The target is a bacterial deaminase, and the binder is a 113-residue nanobody.

Target sequence: MTLTQILTDRAPRPMGPYSQAVRLGDMIFVSGQLPLDERGNLIGSGDIRIQTKAVLENLGTILKEAGSSLEKVAKTTVFLANLDDFVAMNEVYAHMFSSPYPARSTVEVSRFPGHILIEIDCIALA

Starting nanobody: DVQLVESGGGLVQPGGSLRLSCAASESISILDLMAWYRQGPGEQRELVAVIPGRGVGFYADSVKGRFTISRDNAKNMVYLLMSNLRPEDTAVYYCNRIAYDPWGQGTQVTVSS

Folding the sequences together gives this model.
Amino acid sequence: MTLTQILTDRAPRPMGPYSQAVRLGDMIFVSGQLPLDERGNLIGSGDIRIQTKAVLENLGTILKEAGSSLEKVAKTTVFLANLDDFVAMNEVYAHMFSSPYPARSTVEVSRFPGHILIEIDCIALA
Amino acid sequence: DVQLVESGGGLVQPGGSLRLSCAASESISILDLMAWYRQGPGEQRELVAVIPGRGVGFYADSVKGRFTISRDNAKNMVYLLMSNLRPEDTAVYYCNRIAYDPWGQGTQVTVSS
């Protein structure tokens, strides 16, 4: 079984030694998405709702390149700069998925670079 | 509150070279990714190159092989060496840490035949 790289210029390109996503068999593993546009500019500085939407849209864009979609996501991991943002994040998140919802972990991290409030990665069915 | 000041821009002919400098007012964390962006006339600002505190730079496809980002942590400096310049490289060039809001004034690079 071999890893196949997934890459699209419609989402932020890798800024380090990692892939946007990889496919292994029937599963797609998507790197943690930041609230950046495809040109590397921060979206929604200081606004958790705008940042959550931007991150989930980046995941969706990458999954679409792989022939998948947010509807096929099995697991997400949500990293927050501050757990006080949980309710606001969750409101946006709920509109981007439908039942049955992906499995999820949500945690607070010690620090993000700059004015990033949220990062989300996912595992999806191909 | 780190201030970043870009310099080294100018007018060059196609095929020429320039080295841009970015001076930070205080130490930049080795954990911060430092980057050069550019904004051409009527265009949105776009990421050109990024470098971690230690390690190699990563580049936009349009400049790969022609531009080199480097970083001197002891001097609080970030550089962009631009070679084989083309008219489409004409832009205001900005230095920043990834995902930080305030932007400096930038430095103008004009590549004119």
């Amino acid at each position: 079984m071999t890893l196949t790289q997934i890459l699209t210029d419609r989402a932020p390109r890798p800024m380090g030694p990692y892939s946007q996503a990889v496919r292994l068999g029937d599963m797609i593993f998507v790197s943690g998405q930041l609230p950046l546009d495809e040109r590397g500019n921060l979206i929604g500085s200081g606004d958790i709702r705008i940042q959550t939407k931007a991150v989930l849209e980046n995941l969706g864009t990458i999954l679409k390149e792989a022939g998948s979609s947010l509807e096929k996501v099995a697991k997400t991991t949500v990293f927050l700069a501050n757990l006080d943002d949980f309710v606001a994040m969750n409101e946006v998140y709920a509109h981007m998925f439908s039942s049955p919802y992906p499995a999820r972990s949500t945690v607070e991290v010690s620090r993000f670079p700059g004015h990033i409030l949220i990062e989300i990665d996912c595992i999806a069915l191909a | 509150d780190v201030q970043l000041v870009e310099s080294g821009g100018g007018l060059v002919q196609p095929g020429g070279s320039l080295r841009l400098s970015c001076a930070a007012s205080e130490s930049i964390s080795i954990l911060d990714l430092m980057a050069w962006y550019r904004q051409g006339p009527g265009e949105q600002r776009e990421l050109v190159a990024v470098i971690p505190g230690r390690g190699v730079g990563f580049y936009a496809d349009s400049v790969k092989g022609r531009f080199t980002i480097s970083r001197d942590n002891a001097k609080n400096m970030v550089y962009l060496l631009m070679s084989n310049l083309r008219p489409e490289d004409t832009a205001v060039y900005y230095c920043n840490r990834i995902a930080y809001d305030p932007w400096g004034q930038g430095t103008q690079v004009t590549v004119s035949s």

The site is made of loops. It includes the target's Arg13 and Met15 to Pro17, a stretch from Leu34 to Ser45, and another from Arg111 to Ile116. Both chains are numbered sequentially, without an antibody numbering scheme.

Nothing here has been tested at the bench: all structures and effects on binding are computed. Each step applies mutations to the template, the best design so far.

Step 1. Does the variant with L31D and L33F in CDR1, plus Y100N and D101V in CDR3, show enhanced affinity over the starting template?

Result: No, predicted affinity is comparable. The binder's Asp31 forms a salt bridge with the target's Arg111, while Phe33 only grazes Pro113. Asn100 trades packing on Gly114 for a hydrogen bond to His115, and Val101 loses aspartate's hydrogen bonds to Ser45 and His115. Gains and losses may cancel, and the template stays.

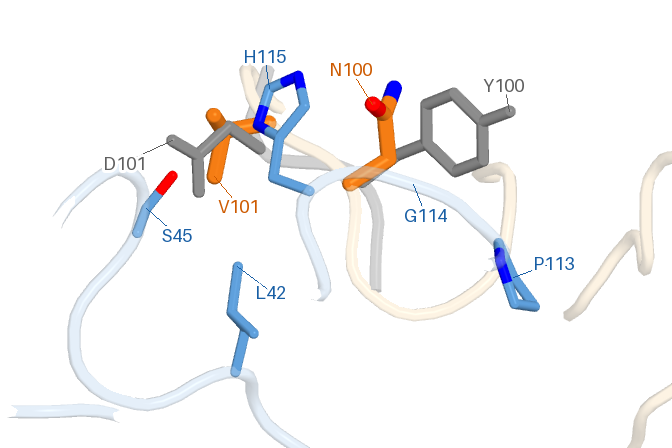
D101V and Y100N, with old side chains in gray, new ones in orange, and target residues including Ser45, Gly114 and His115 in blue. These views use one predicted model apiece and draw its polar contacts as dashes; the discussion ignores those that don't recur across predictions.

Step 2. F58Y, in CDR2, would impair recognition of the target. True?

Result: Not true; modelled recognition stays steady. The binder's Phe58 lies against the target's Met15, Gly16 and Pro17. Tyrosine keeps the first two contacts, and its added hydroxyl finds no hydrogen bond on the target. The mutation is not kept.

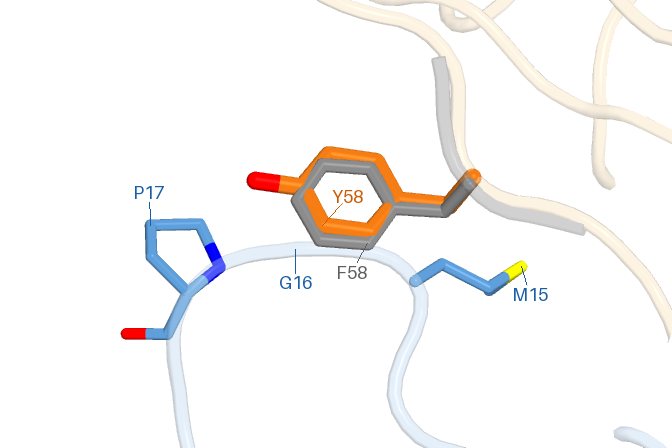
F58Y beside the target's Met15, Gly16 and Pro17.

Step 3. A variant with L31I, F58L, I98F and D101W binds about as well as the template. True or false?

Result: True, about equally in the prediction. In CDR3, Phe98 rests on the target's Pro113, whereas isoleucine touched Met15. Leu58 misses Pro17, Trp101 gives up aspartate's hydrogen bonds, and Ile31 has no lasting contact. New salt bridges from the binder's Asp32 to Arg111 and Glu46 to Arg39 may compensate. The template is unchanged.

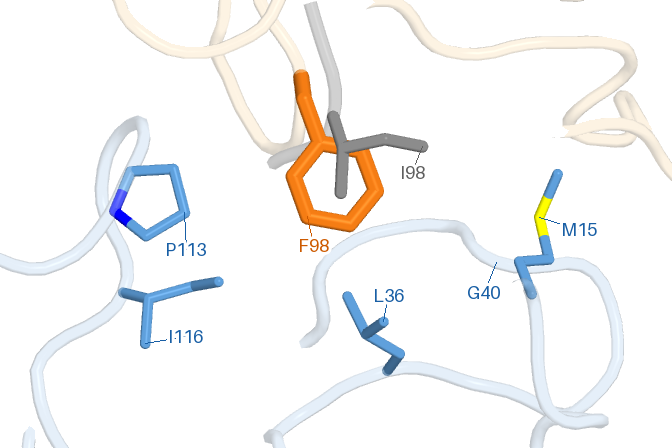
I98F among target residues including Met15, Leu36 and Pro113.

Step 4. Does combining S29I in CDR1 with I98P, A99D and Y100F in CDR3 compromise binding?

Result: Yes, predicted binding is severely compromised, and the variant is dropped. It cannot be placed reliably on the target, so its contacts are unknown. In the template, the binder's Ala99 pairs its backbone with the target's His115 and touches Ile116. A rigid proline next door, or a charge against Ile116, could disturb that arrangement, but this is conjecture.

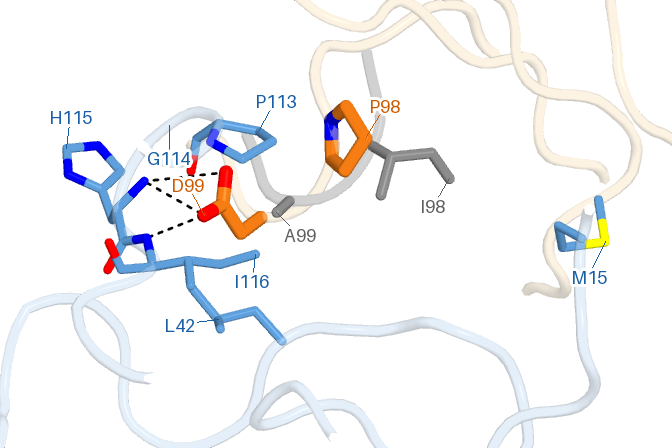
A99D and I98P with target residues including Met15, His115 and Ile116.

Step 5. Do L31G, R54K, F58Y and I98F together leave the binder's affinity intact?

Result: Predicted affinity actually increases, and this variant becomes the template. The binder's Phe98 leaves the target's Met15 to lie against both Leu36 and Pro113, nonpolar partners well suited to an aromatic ring. Tyr58 covers Met15 through Pro17, Gly31 only brushes Arg111, and Lys54 in CDR2 stays off the target. The binder's Glu46 also gains a salt bridge to Arg39. No single mutation can take the credit: F58Y and I98F have each appeared before without a gain.

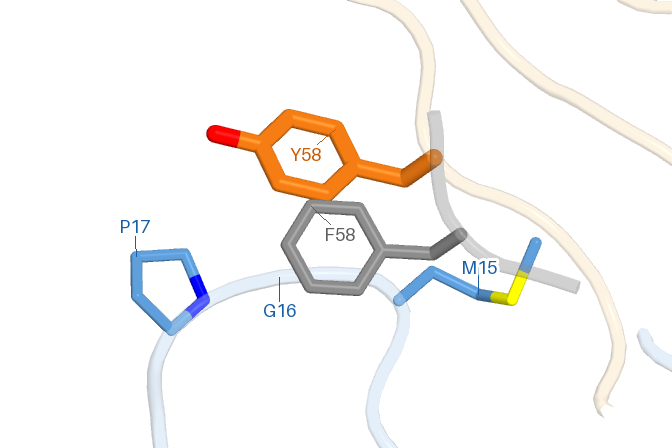
F58Y with the target's Met15, Gly16 and Pro17.

Step 6. If you tried Y58Q, F98Y, Y100M and D101Y, what outcome for binding would you anticipate?

Result: A predicted decline, so none is kept. The binder's Gln58 touches only Met15 of the three target residues the ring covered, and Tyr98 holds Pro113 but loses Leu36. Met100 preserves packing on Gly114 and His115, while Tyr101 exchanges a hydrogen bond to Ser45 for one to the Leu42 backbone. Thinner nonpolar contact may contribute to the loss.

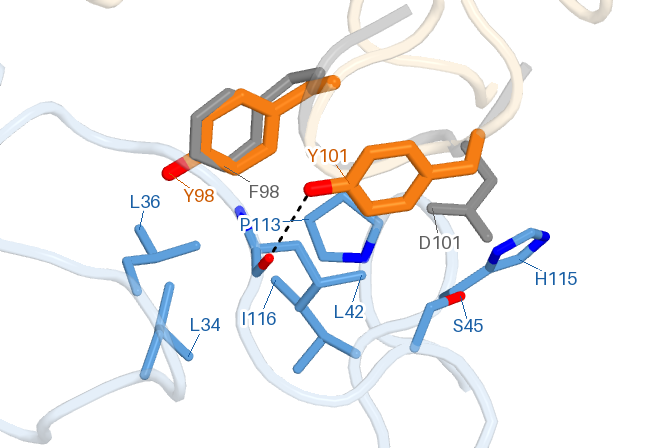
F98Y and D101Y near the target's Leu36, Leu42, Ser45 and Pro113.

Step 7. Does the D101G variant show enhanced affinity over the template?

Result: No, computed affinity is comparable. Removing this CDR3 side chain removes its hydrogen bond to the target's Ser45, and the binder's Glu46 and Val50 also lose their salt bridge to Arg39 and packing on Met15, respectively. These contacts appear dispensable in this template, which keeps Asp101.

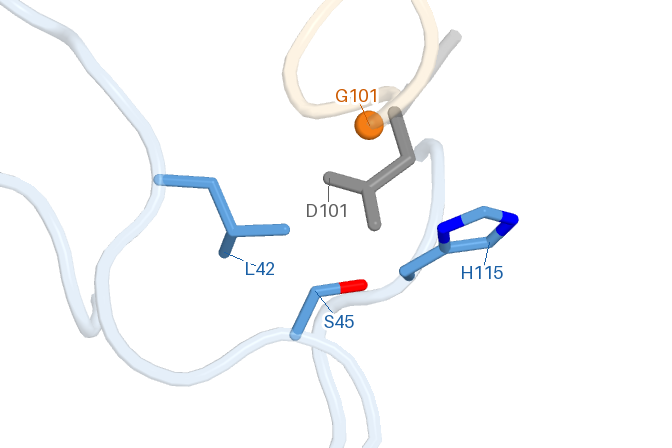
D101G beside the target's Leu42, Ser45 and His115.

Step 8. Y100S would impair recognition of the target. True?

Result: Not true; recognition is predicted to improve, and Ser100 joins the template. Tyrosine lay against the target's Gly114 and His115, which serine hardly reaches. Its neighbors gain, however: the binder's Ala99 now meets Leu42, and Asp101 hydrogen-bonds to His115. The smaller side chain may let CDR3 settle more favorably against the site.

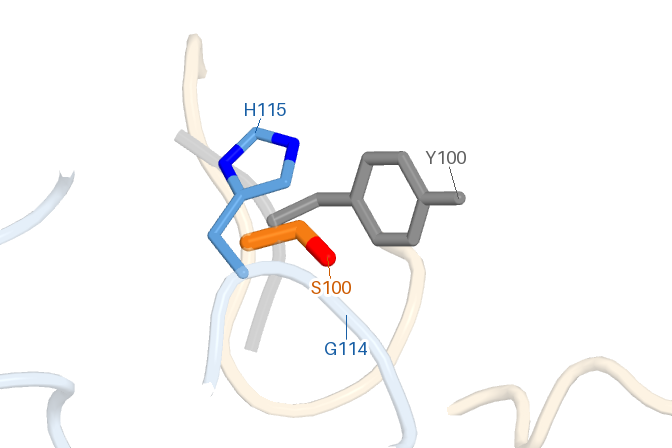
Y100S beside the target's Gly114 and His115.

Step 9. The G31R variant and the template bind about equally. True or false?

Result: True, according to the model. The new CDR1 arginine packs against the target's Arg111, which glycine scarcely touched, but it also brings two positive charges together. Contact and repulsion may offset each other. Gly31 stays.

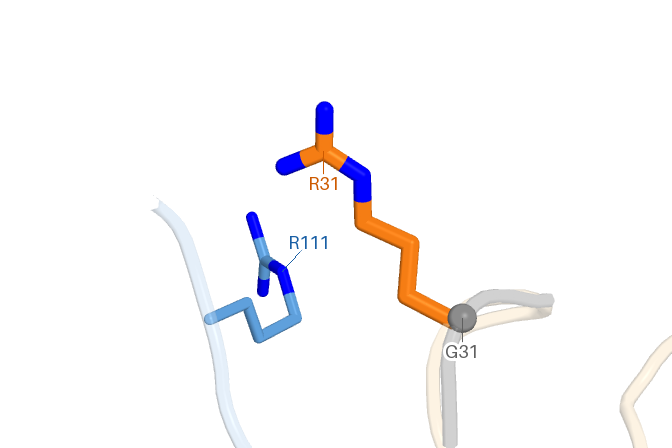
G31R beside the target's Arg111.

Step 10. Tell me if F98Y compromises binding.

Result: No, predicted binding is intact. The binder's ring still lies on the target's Pro113, though it loses Leu36, and framework Tyr37 loses its hydrogen bond to the Gly40 backbone. Either aromatic residue seems acceptable, which suggests that F98Y alone does not explain step 6. The template retains Phe98.

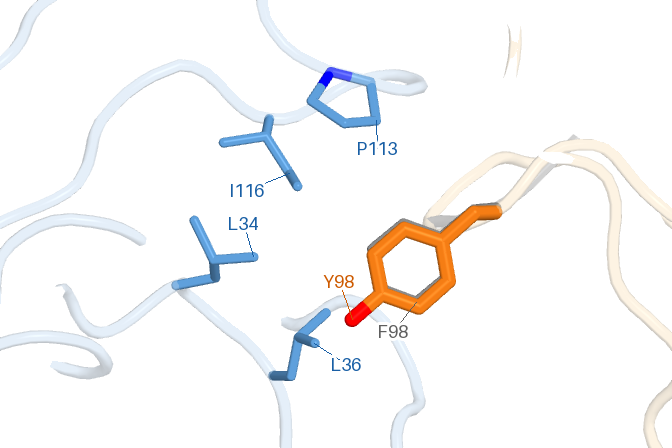
F98Y among the target's Leu34, Leu36, Pro113 and Ile116.

Step 11. Do V50T and Y58S in CDR2, with A99I and S100V in CDR3, leave affinity intact?

Result: No, modelled affinity drops sharply, and the template stands. The binder's Thr50 barely reaches the target's Met15. Ser58 hydrogen-bonds to the Met15 backbone but abandons Gly16 and Pro17. Ile99 reaches Leu36 but loses Ile116 and the backbone bond to His115, while Val100, like serine, makes little contact. Weakening both the Met15 patch and the CDR3 backbone pairing plausibly explains the fall.

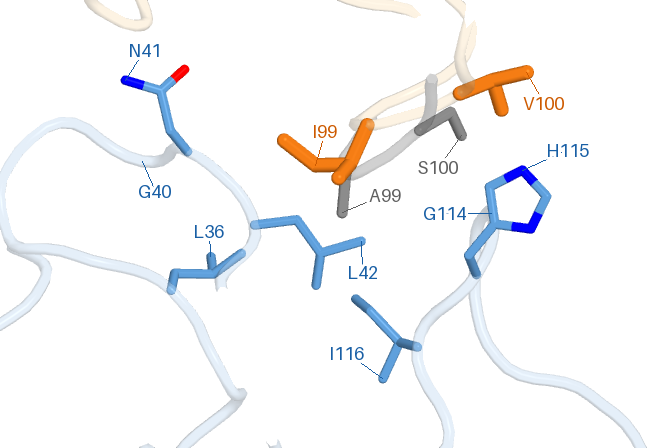
A99I and S100V with target residues including Leu36, Leu42, His115 and Ile116.

Step 12. What would you anticipate for binding with G31L, K54R, Y58N and A99G?

Result: A computed decline, and the mutations are discarded. The binder's Gly99 lacks the methyl group that fitted against the target's Leu42 and Ile116, and the backbone bond to His115 goes too, perhaps because glycine loosens the loop. Asn58 misses Pro17. Leu31 gains contact with Arg111, and Arg54 remains off the target.

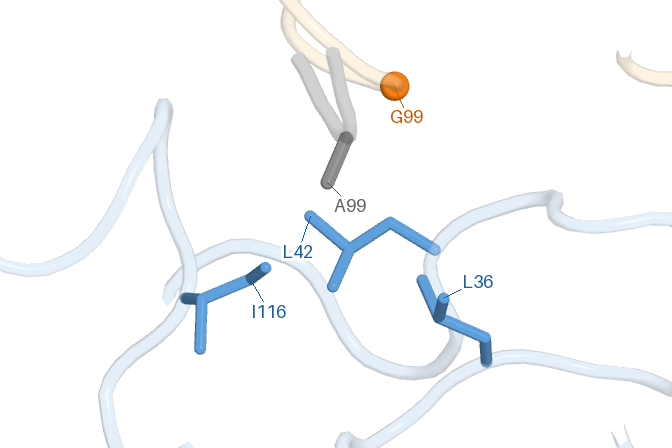
A99G near the target's Leu36, Leu42 and Ile116.

Step 13. Does the variant with L33Y, P52L, K54R and S100Y show enhanced affinity over the template?

Result: No, predicted affinity is diminished, so the template holds. The binder's Tyr33 adds packing on the target's Pro113, while Leu52 and Arg54 in CDR2 make no stable contact. With tyrosine back at 100, against His115, both gains of step 8 vanish: Ala99 leaves Leu42, and Asp101 loses a hydrogen bond to His115. That fits a preference for serine, though the other mutations may contribute.

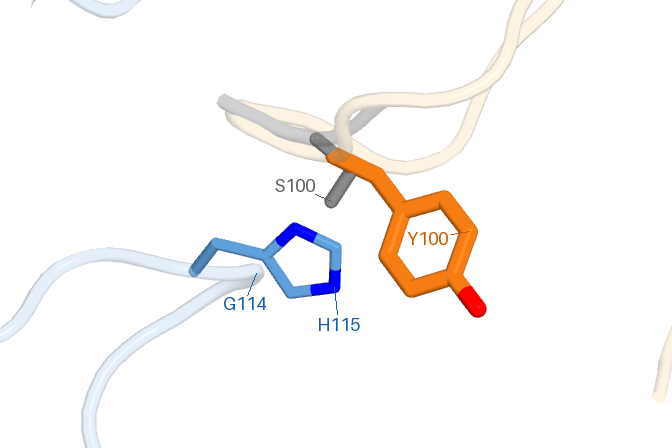
S100Y beside the target's Gly114 and His115.

Step 14. L33R, V50T, Y59K and S100L together would impair recognition. True?

Result: True, modelled recognition is badly impaired, and none is carried forward. In CDR2, Thr50 and Lys59 lose touch with the target's Met15, although the binder's Arg33 hydrogen-bonds to its backbone and Phe98 gains contact with it. Leu100 lies on Gly114 and His115. Polar groups may be poor company for methionine's oily side chain, but the contacts do not fully explain so large a loss.

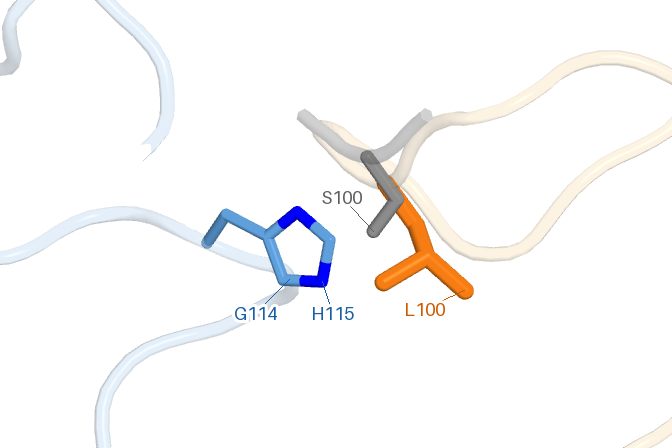
S100L beside the target's Gly114 and His115.

Step 15. A variant with G31R, Y58N, S100Y and D101E binds about as well as the template. True or false?

Result: False; it is predicted to bind worse and is set aside. The binder's Glu101, one carbon longer than aspartate, loses the hydrogen bonds to the target's Ser45 and His115. Asn58 misses Pro17, and Tyr100 returns to Gly114 and His115 as Ala99 leaves Leu42. Arg31 again sits by the like-charged Arg111, but it was neutral alone, so the other mutations are likelier causes.

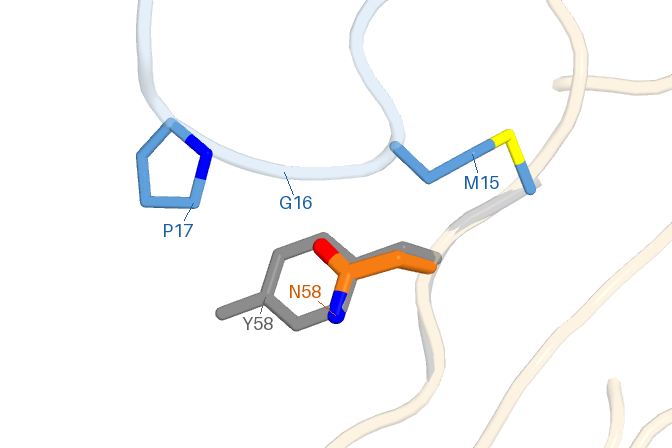
Y58N beside the target's Met15, Gly16 and Pro17.

Step 16. Does the combination of Y58L, F98V, S100K and D101Y compromise binding?

Result: Yes, computed binding is heavily compromised, and the variant is rejected. The binder's Leu58 misses the target's Pro17, and Val98 misses Leu36. Lys100 lies along Gly114 and His115, while Tyr101 trades its bonds to Ser45 and His115 for one to the Leu42 backbone. Framework Tyr37 and Arg45 lose hydrogen bonds to Gly40 and Asn41. Several of these losses were tolerated earlier, so their accumulation may be what matters.

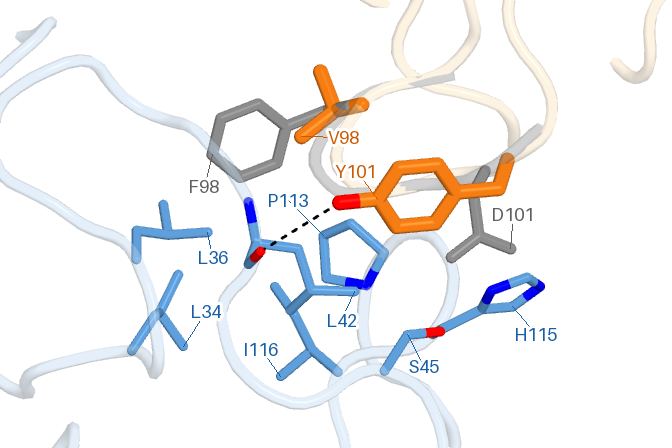
F98V and D101Y near the target's Leu36, Leu42, Pro113 and His115.

The best design overall is the template from step 8, carrying L31G, R54K, F58Y, I98F and Y100S. It is predicted to bind better than the start, with a confidently modelled interface.

Final nanobody: DVQLVESGGGLVQPGGSLRLSCAASESISIGDLMAWYRQGPGEQRELVAVIPGKGVGYYADSVKGRFTISRDNAKNMVYLLMSNLRPEDTAVYYCNRFASDPWGQGTQVTVSS

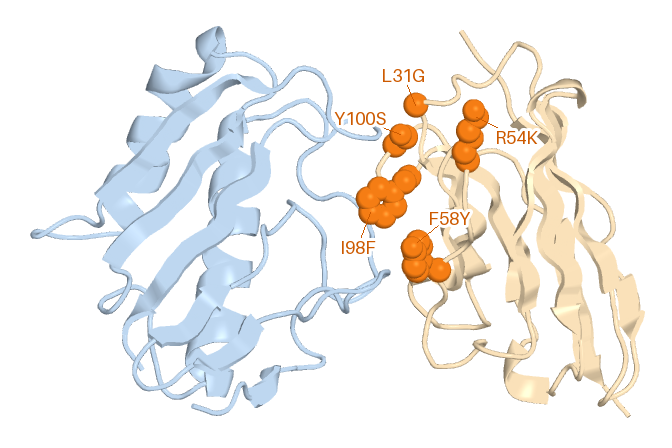
The final complex, with the target in pale blue, the binder in pale orange and side chains that differ from the start as orange spheres.

What does this target want from a binder? The framework, never mutated here, supplies much of the modelled interface. The binder's Tyr37 and Gln44 to Leu47 grip the target's Arg39 to Asn41, largely through hydrogen bonds, and Asp61 forms a salt bridge with Arg13.

Around the target's Met15 to Pro17, the predictions favor nonpolar contact from the binder's Leu47 and Val50 and an aromatic ring at 58. In CDR3, they favor an aromatic residue at 98 against Pro113, and alanine at 99, fitted against Leu42 and Ile116 with its backbone bonded to His115. Serine at 100 is the only mutation to give a predicted gain on its own. Asp101 bonds to Ser45 and His115, although an earlier template tolerates its removal, and position 31 seems permissive.

The predictions argue against returning to a large residue at 100, replacing Ala99, or putting threonine at 50 or a polar, nonaromatic residue at 58. Apart from tyrosine at 100, those warnings rest on combined mutations, so the blame at any one position remains uncertain.